# Editing a minibinder against a putative flavoredoxin

The surface covered by the binder was a patchwork of helices, strands and loops on a putative flavoredoxin from Bacteroidales. The binder, 70 residues long, met it with an extended N-terminal loop and two helices. All structures and binding effects described here were predicted by computation, and none was measured in a laboratory.

Target sequence: MKTFEPKPWVVPQPVLIIGTYNKEGVANAMNAAWAGQWDVNEIMISMGKHATTDNLKIDGEFTVAFATKKTMVAADFVGIVSAKNDPKKMERTGWNIEKAKKVNAPVFTDFPMTLECRIKEKFNESETGYYLVAEIVNILVDEKYLAEDGNPDMEKMELIVFGEV

Starting binder: SNYYYYKGGPGLFSPYSDLDVSPEENREIIENRLEAVREFLAYLEENSDDQEIIDAMREYIALAEKVLAE

The predicted pose of the binder on its target:
């Protein structure tokens, strides 16, 4: 077996789209991959320091959408452009935006599944970011991605994963 | 289906997103991603029949080029 120095090679990871409002109610999105199920109704996400973490200071409320084959270009795009540097960032995605049901955050209706989340706890906050655990307070699934039994049909969604090494 | 196992270079998705960087640094990030997407497209054109992904990478290149031009 070949050995390697430690690398950030915990893969595959989900590709998440984190939605927030700023204090003027303007939507922003970022992508995240270093995330996982925490407890039953909780998600853990490793956060950098960015416009999204500034928005999270308002009320700790956000949405999590799951990127798909259809949304992959714009999902990657929102990661490489800072909302602070491009006022047209969200316009360029072409996504349709609605308010979430239970949290003060945007839902991007182009995605099949969205979690509505509220920060419960933060860990290891530093100049470079923090880890958050959030309560999942609601789940939205677009009806066209339901199976005949009324539950989500994950195969129809064509979700993507992050798996670079 | 698990579609995007990317090998041999920077991934399509970075774990570092929406960074608080200067406009000049943000331009460099966009340029670096554009180069990676061009390399991936070249690989796909030689090795893949998945026209949907090929078209998506061309779309991404056009989007990034437009942002850099403005």
């Amino acid at each position: 077996m070949k050995t390697f120095e430690p690398k950030p090679w915990v893969v595959p990871q989900p590709v998440l789209i984190i939605g927030t409002y700023n204090k003027e109610g303007v939507a922003n999105a970022m992508n995240a991959a270093w995330a996982g199920q925490w407890d039953v109704n909780e998600i853990m996400i490793s956060m950098g320091k960015h416009a999204t973490t500034d928005n999270l200071k308002i009320d700790g409320e956000f949405t999590v959408a799951f990127a798909t084959k259809k949304t992959m270009v714009a999902a990657d795009f929102v990661g490489i452009v800072s909302a602070k540097n491009d006022p047209k960032k969200m316009e360029r995605t072409g996504w349709n935006i609605e308010k979430a049901k239970k949290v003060n955050a945007p839902v991007f209706t182009d995605f099949p599944m969205t979690l509505e989340c509220r920060i419960k706890e933060k860990f290891n906050e530093s100049e470079t970011g923090y880890y958050l655990v959030a309560e999942i307070v609601n789940i939205l699934v677009d009806e066209k991605y339901l199976a005949e039994d009324g539950n989500p049909d994950m195969e129809k969604m064509e979700l993507i994963v992050f798996g670079e090494v | 289906s698990n579609y995007y196992y990317y090998k041999g270079g920077p991934g399509l998705f970075s774990p570092y997103s929406d960074l608080d960087v200067s406009p000049e640094e943000n331009r460099e990030i966009i340029e670096n991603r554009l180069e990676a997407v061009r390399e991936f497209l070249a690989y796909l054109e030689e090795n893949s029949d998945d026209q949907e992904i090929i078209d998506a990478m061309r779309e991404y290149i056009a989007l990034a080029e437009k942002v850099l031009a403005e």

Each round edited the best design so far, called the parent.

## Round 1: I30D, I53E, M57W and Y60L

Binder Ile30 lay against target Ile80 and Val81, Ile53 against Lys69 and Met72, and Met57 grazed Met72 and Val73. Tyr60 covered target Val73, Phe77 and Ile80 and hydrogen-bonded to Asp76. With all four edits included, the binder was predicted to fall far below the parent. No reliable pose emerged. Placing acids against nonpolar surface may have contributed, but no edit could be blamed individually.

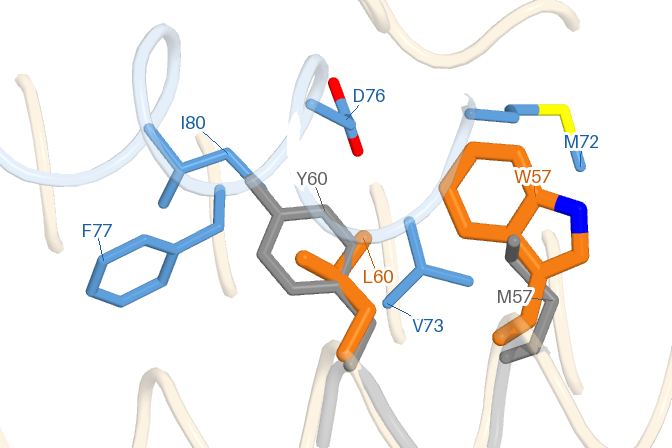
Y60L and M57W near target Met72, Val73, Asp76, Phe77 and Ile80, with old side chains gray, new ones orange and target residues blue. Each close-up shows one of several predicted models, with close polar atoms joined by dashes; a bond that most other predictions lack is treated as absent in the text.

## Round 2: N2P, Y5E, Y6I and D18E

Binder Asn2 and Tyr6 skimmed target Val161 and Glu164, respectively, while Tyr5 rested on Gly163. Asp18 bonded to target Asn28, Thr52, Lys89 and nearby backbone. Under these edits, the predicted interaction was favoured, and the variant became the parent.

Pro2 now met target Met154 and Glu155, Glu5 met Val161, and Ile6 met Met72. Glu18 kept the main polar bonds and added target Met30, while Tyr4 gained a backbone bond to target Leu159. A better seated N-terminus may have helped, though credit could not be divided.

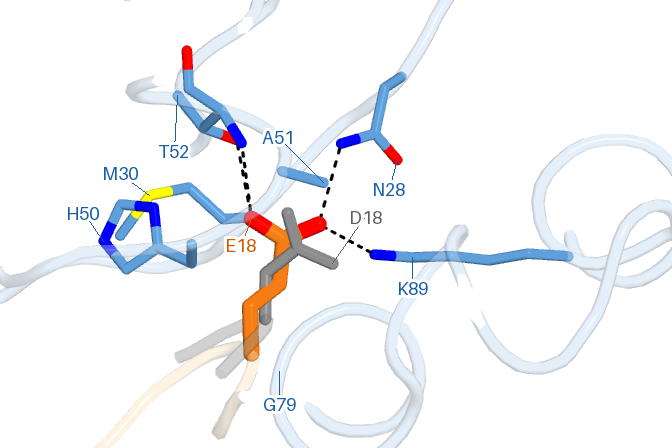
D18E among target Asn28, Met30, His50, Thr52 and Lys89.

## Round 3: Y16Q

Binder Tyr16 only brushed target Gly79. The Y16Q form was predicted to grip about as tightly as the parent, which was retained. Glutamine was equally peripheral, suggesting that the ring had contributed little.

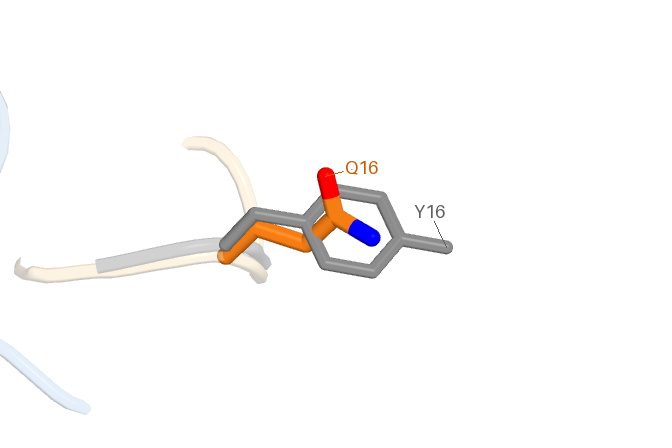
Y16Q, with no target residue close enough to be drawn.

## Round 4: R33N

Binder Arg33, in the first helix, formed a salt bridge with target Asp76 and leaned on Ile80. R33N was predicted to bind far more loosely than the parent, and could not be placed with confidence. Short, neutral asparagine presumably supplied neither the charge for Asp76 nor the long aliphatic stem for Ile80.

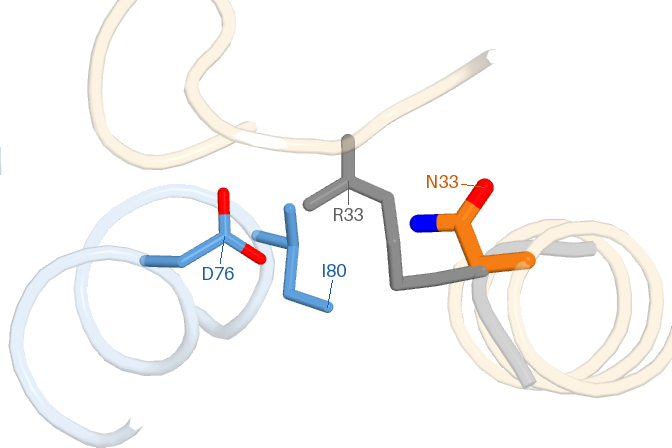
R33N beside target Asp76 and Ile80.

## Round 5: F13L, V21T, N26I and E52T

Binder Phe13 nestled among target Val15, Met72, Ala75, Asp76 and Ile160. Val21's backbone bonded to target Asn85, Asn26 to Asn85 and the Ile80 and Ser82 backbone, and Glu52 paired with Lys69. Against the target, this form was predicted to perform far worse, with no dependable pose. Losing the ring or Asn26's hydrogen-bonding amide were plausible but unseparated causes.

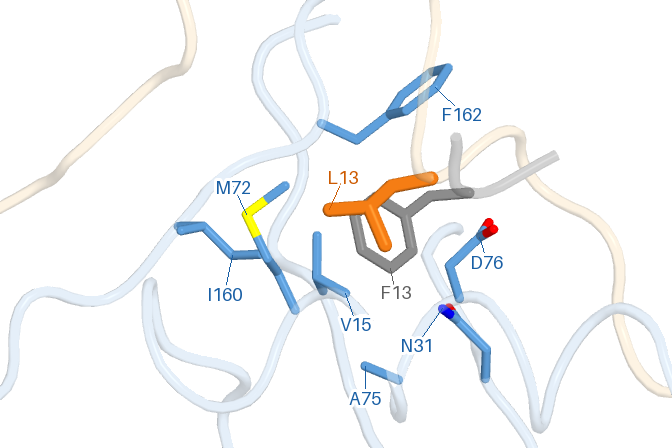
F13L among target Val15, Met72, Ala75, Asp76, Ile160 and Phe162.

## Round 6: E52Q

Binder Glu52 formed a salt bridge with target Lys69 but also lay near the like-charged Glu158. In the E52Q variant, the predicted hold was essentially unchanged, and the parent stayed. Glutamine hydrogen-bonded to Lys69, so relief from repulsion may have offset the lost attraction.

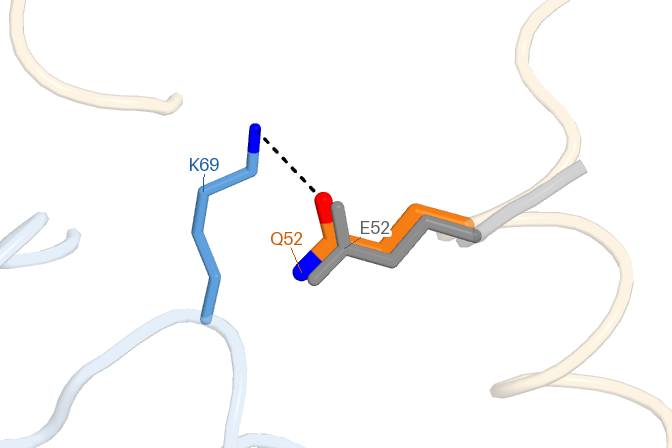
E52Q beside target Lys69.

## Round 7: P15W

Binder Pro15 rested on target Trp34. With P15W included, the binder was expected to track the parent closely, and the edit was not adopted. Tryptophan found no lasting partner, implying that the Trp34 contact was dispensable.

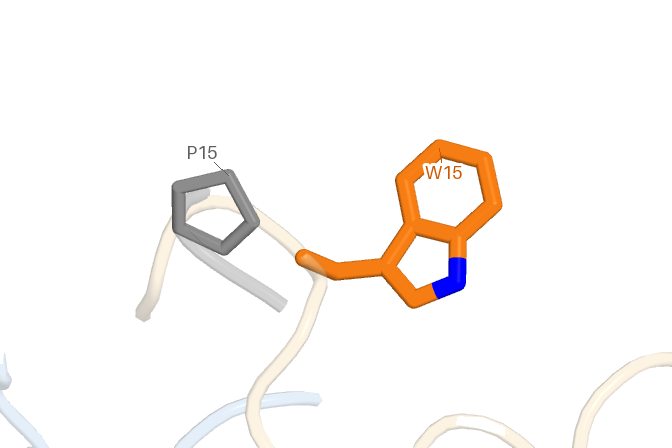
P15W, with the old binder laid onto the new pose and no target residue close enough to be drawn.

## Round 8: P2N, L19H, N26I and I30E

Binder Pro2 touched target Met154 and Glu155, Leu19 grazed Ser82, Asn26 bonded to Ile80, Ser82 and Asn85, and Ile30 lay on Val81. Under these edits, the predicted interaction was strongly disfavoured, leaving no credible pose. N26I recurred from round 5 and an acid at position 30 from round 1, making both suspects without isolating either.

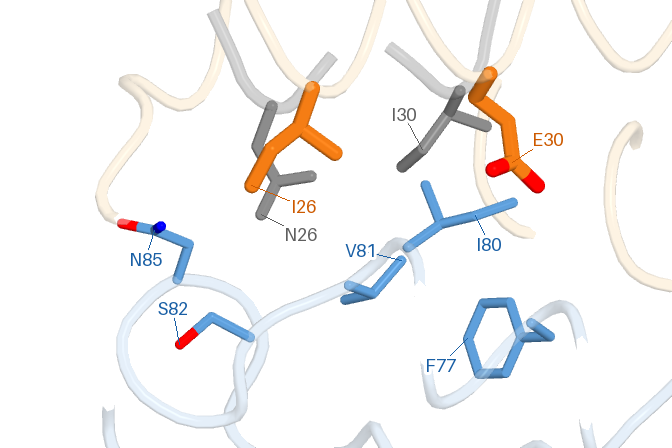
N26I and I30E near target Phe77, Ile80, Val81, Ser82 and Asn85.

## Round 9: P15N, E52A, E59Y and L63V

Binder Pro15 contacted target Trp34, Glu52 paired with Lys69, Glu59 lay on Val73, and Leu63 on Phe77. The edited form was predicted to grip far less tightly, and its placement was uncertain. Positions 15 and 52 had tolerated other substitutions, so disturbed packing at 59 and 63 was one possible explanation.

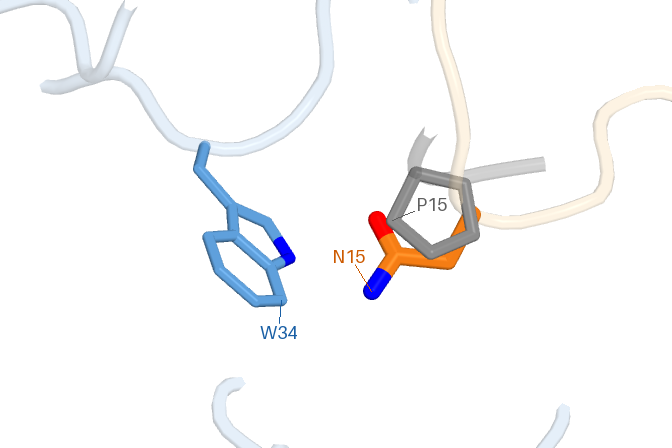
P15N beside target Trp34.

## Round 10: L19P

Binder Leu19 made only glancing contact with target Ser82. L19P was predicted to bind more tightly and became the parent. Proline settled against target Ile80, Val81 and Ser82, while Ser14 gained target Phe162 and Pro15 left Trp34. The ring probably both improved packing and stiffened the loop in a suitable shape.

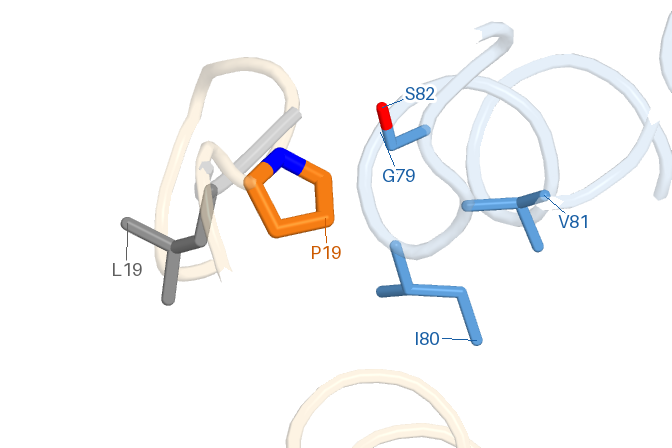
L19P against target Gly79, Ile80, Val81 and Ser82.

## Round 11: E18N

Binder Glu18 hydrogen-bonded to target Asn28 and Thr52, lay against Met30 and His50, and paired with Lys89. The E18N form performed worse than the parent in the prediction. Asparagine touched target Met30 and made a backbone bond to Gly79, but the other contacts disappeared, suggesting that this polar site needed charge, reach or both.

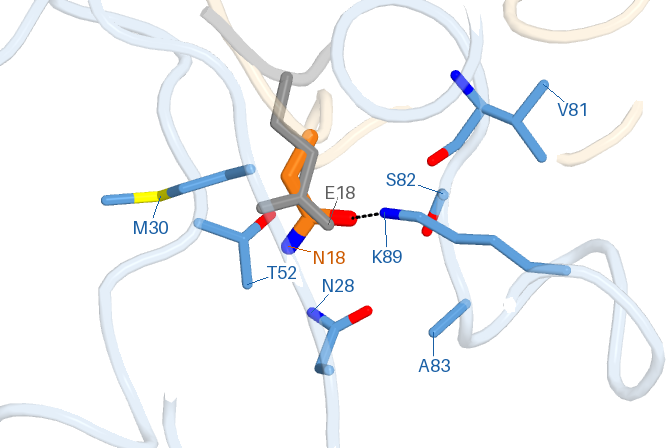
E18N near target Asn28, Met30, Thr52 and Lys89.

## Round 12: E18D

The parent's Glu18 still linked target Asn28, Thr52 and Lys89. In the E18D variant, the predicted hold was weaker. Aspartate preserved those bonds but lost target Met30 and His50, while binder Ser14 left Phe162 and Pro19 left Val81. Charge alone thus seemed insufficient, and glutamate's extra methylene probably let the loop sit better.

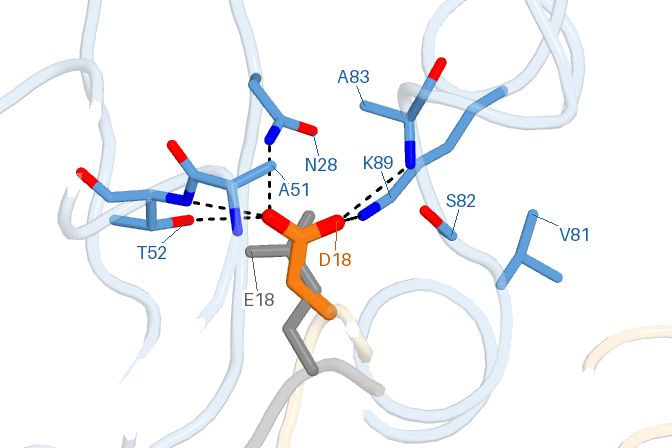
E18D near target Asn28, Ala51, Thr52, Ala83 and Lys89.

## Round 13: L12E

Binder Leu12 lay against target Asp76. With L12E included, the binder was predicted to underperform the parent. Glutamate kept no stable contact, and binder Glu5, Ile6 and Phe13 each lost a partner. Repulsion from Asp76 may have displaced the loop.

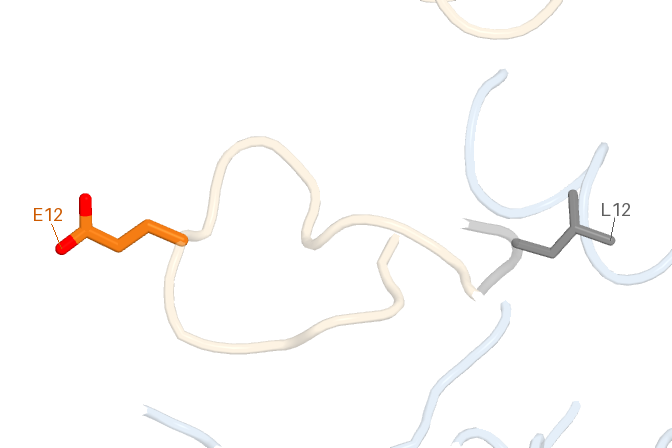
L12E, with the old binder laid onto the new pose and no target residue close enough to be drawn.

## Round 14: E70L

The binder's terminal Glu70 formed a salt bridge with target Arg92. Under E70L, the predicted interaction was disfavoured. Leucine scarcely reached Arg92, and loop contacts shifted elsewhere. The lost charge pair was the simplest explanation.

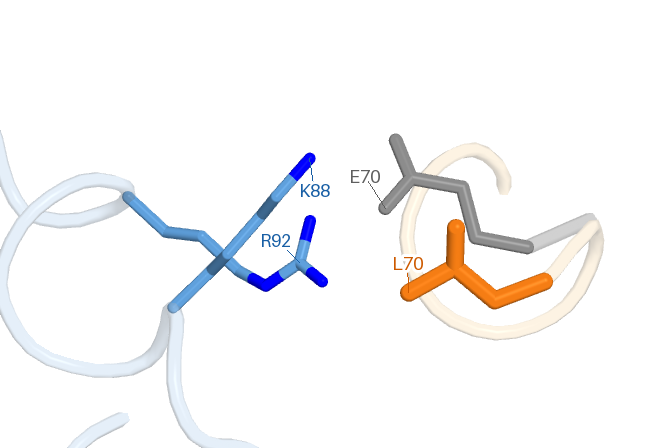
E70L near target Lys88 and Arg92.

## Round 15: Y4H, F13L, L63F and E70Q

Binder Tyr4 touched target Lys69 and Ile160 and made backbone bonds with Leu159 and Val161. Phe13 occupied its largely nonpolar site, Leu63 met target Phe77 and Arg92, and Glu70 paired with Arg92. This form was predicted to grip far less tightly. Phe63 added target Val73 and Gln70 hydrogen-bonded to Arg92, but His4 and Leu13 lost all persistent contact. Release of the N-terminal loop was a likely cause, though no edit was isolated.

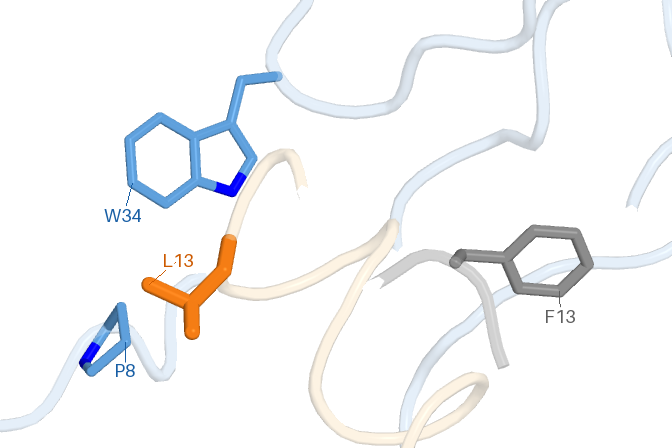
F13L, with the old binder laid onto the new pose and target Pro8 and Trp34 drawn.

## Round 16: P2N

Binder Pro2 rested on target Met154 and Glu155. P2N was predicted to be about indistinguishable from the parent, which was retained. Asparagine kept only Glu155, suggesting that proline was not essential to the gain in round 2.

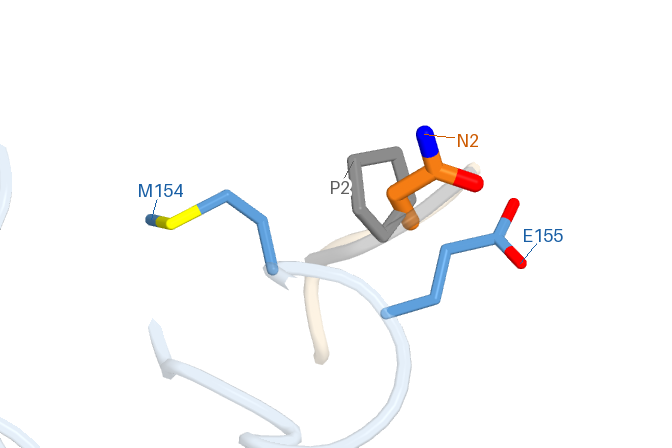
P2N beside target Met154 and Glu155.

## What the target wants from a binder

The best design came from round 10. It carried N2P, Y5E, Y6I, D18E and L19P, and was predicted to bind better than the start, with a confidently modelled interface.

Final binder: SPYYEIKGGPGLFSPYSEPDVSPEENREIIENRLEAVREFLAYLEENSDDQEIIDAMREYIALAEKVLAE

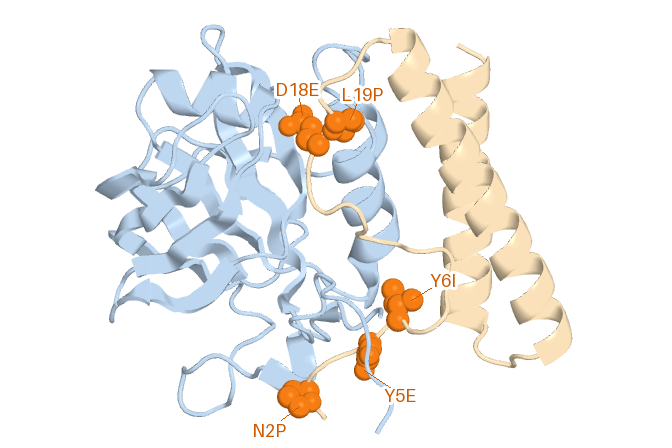
The final complex, with the target pale blue, the binder pale orange and side chains that differ from the start as orange spheres.

The predictions favoured arginine at binder position 33 for target Asp76, glutamate at 18 for Asn28, Thr52 and Lys89, and glutamate at 70 for Arg92. They also preferred proline at 19 against target Ile80 to Ser82, and leucine over an acid at 12, beside Asp76. Binder positions 2, 15, 16 and 52 tolerated the single substitutions tried.

Evidence from combined edits was less direct, but supported keeping aromatics at binder positions 4, 13 and 60, asparagine at 26 for the target backbone, and nonpolar residues at 30, 53 and 63. Overall, the predictions favoured designs that avoided shortening or neutralising Arg33 and Glu18, removing the charge at 70, or placing acids against target Asp76 and the nonpolar surface around it.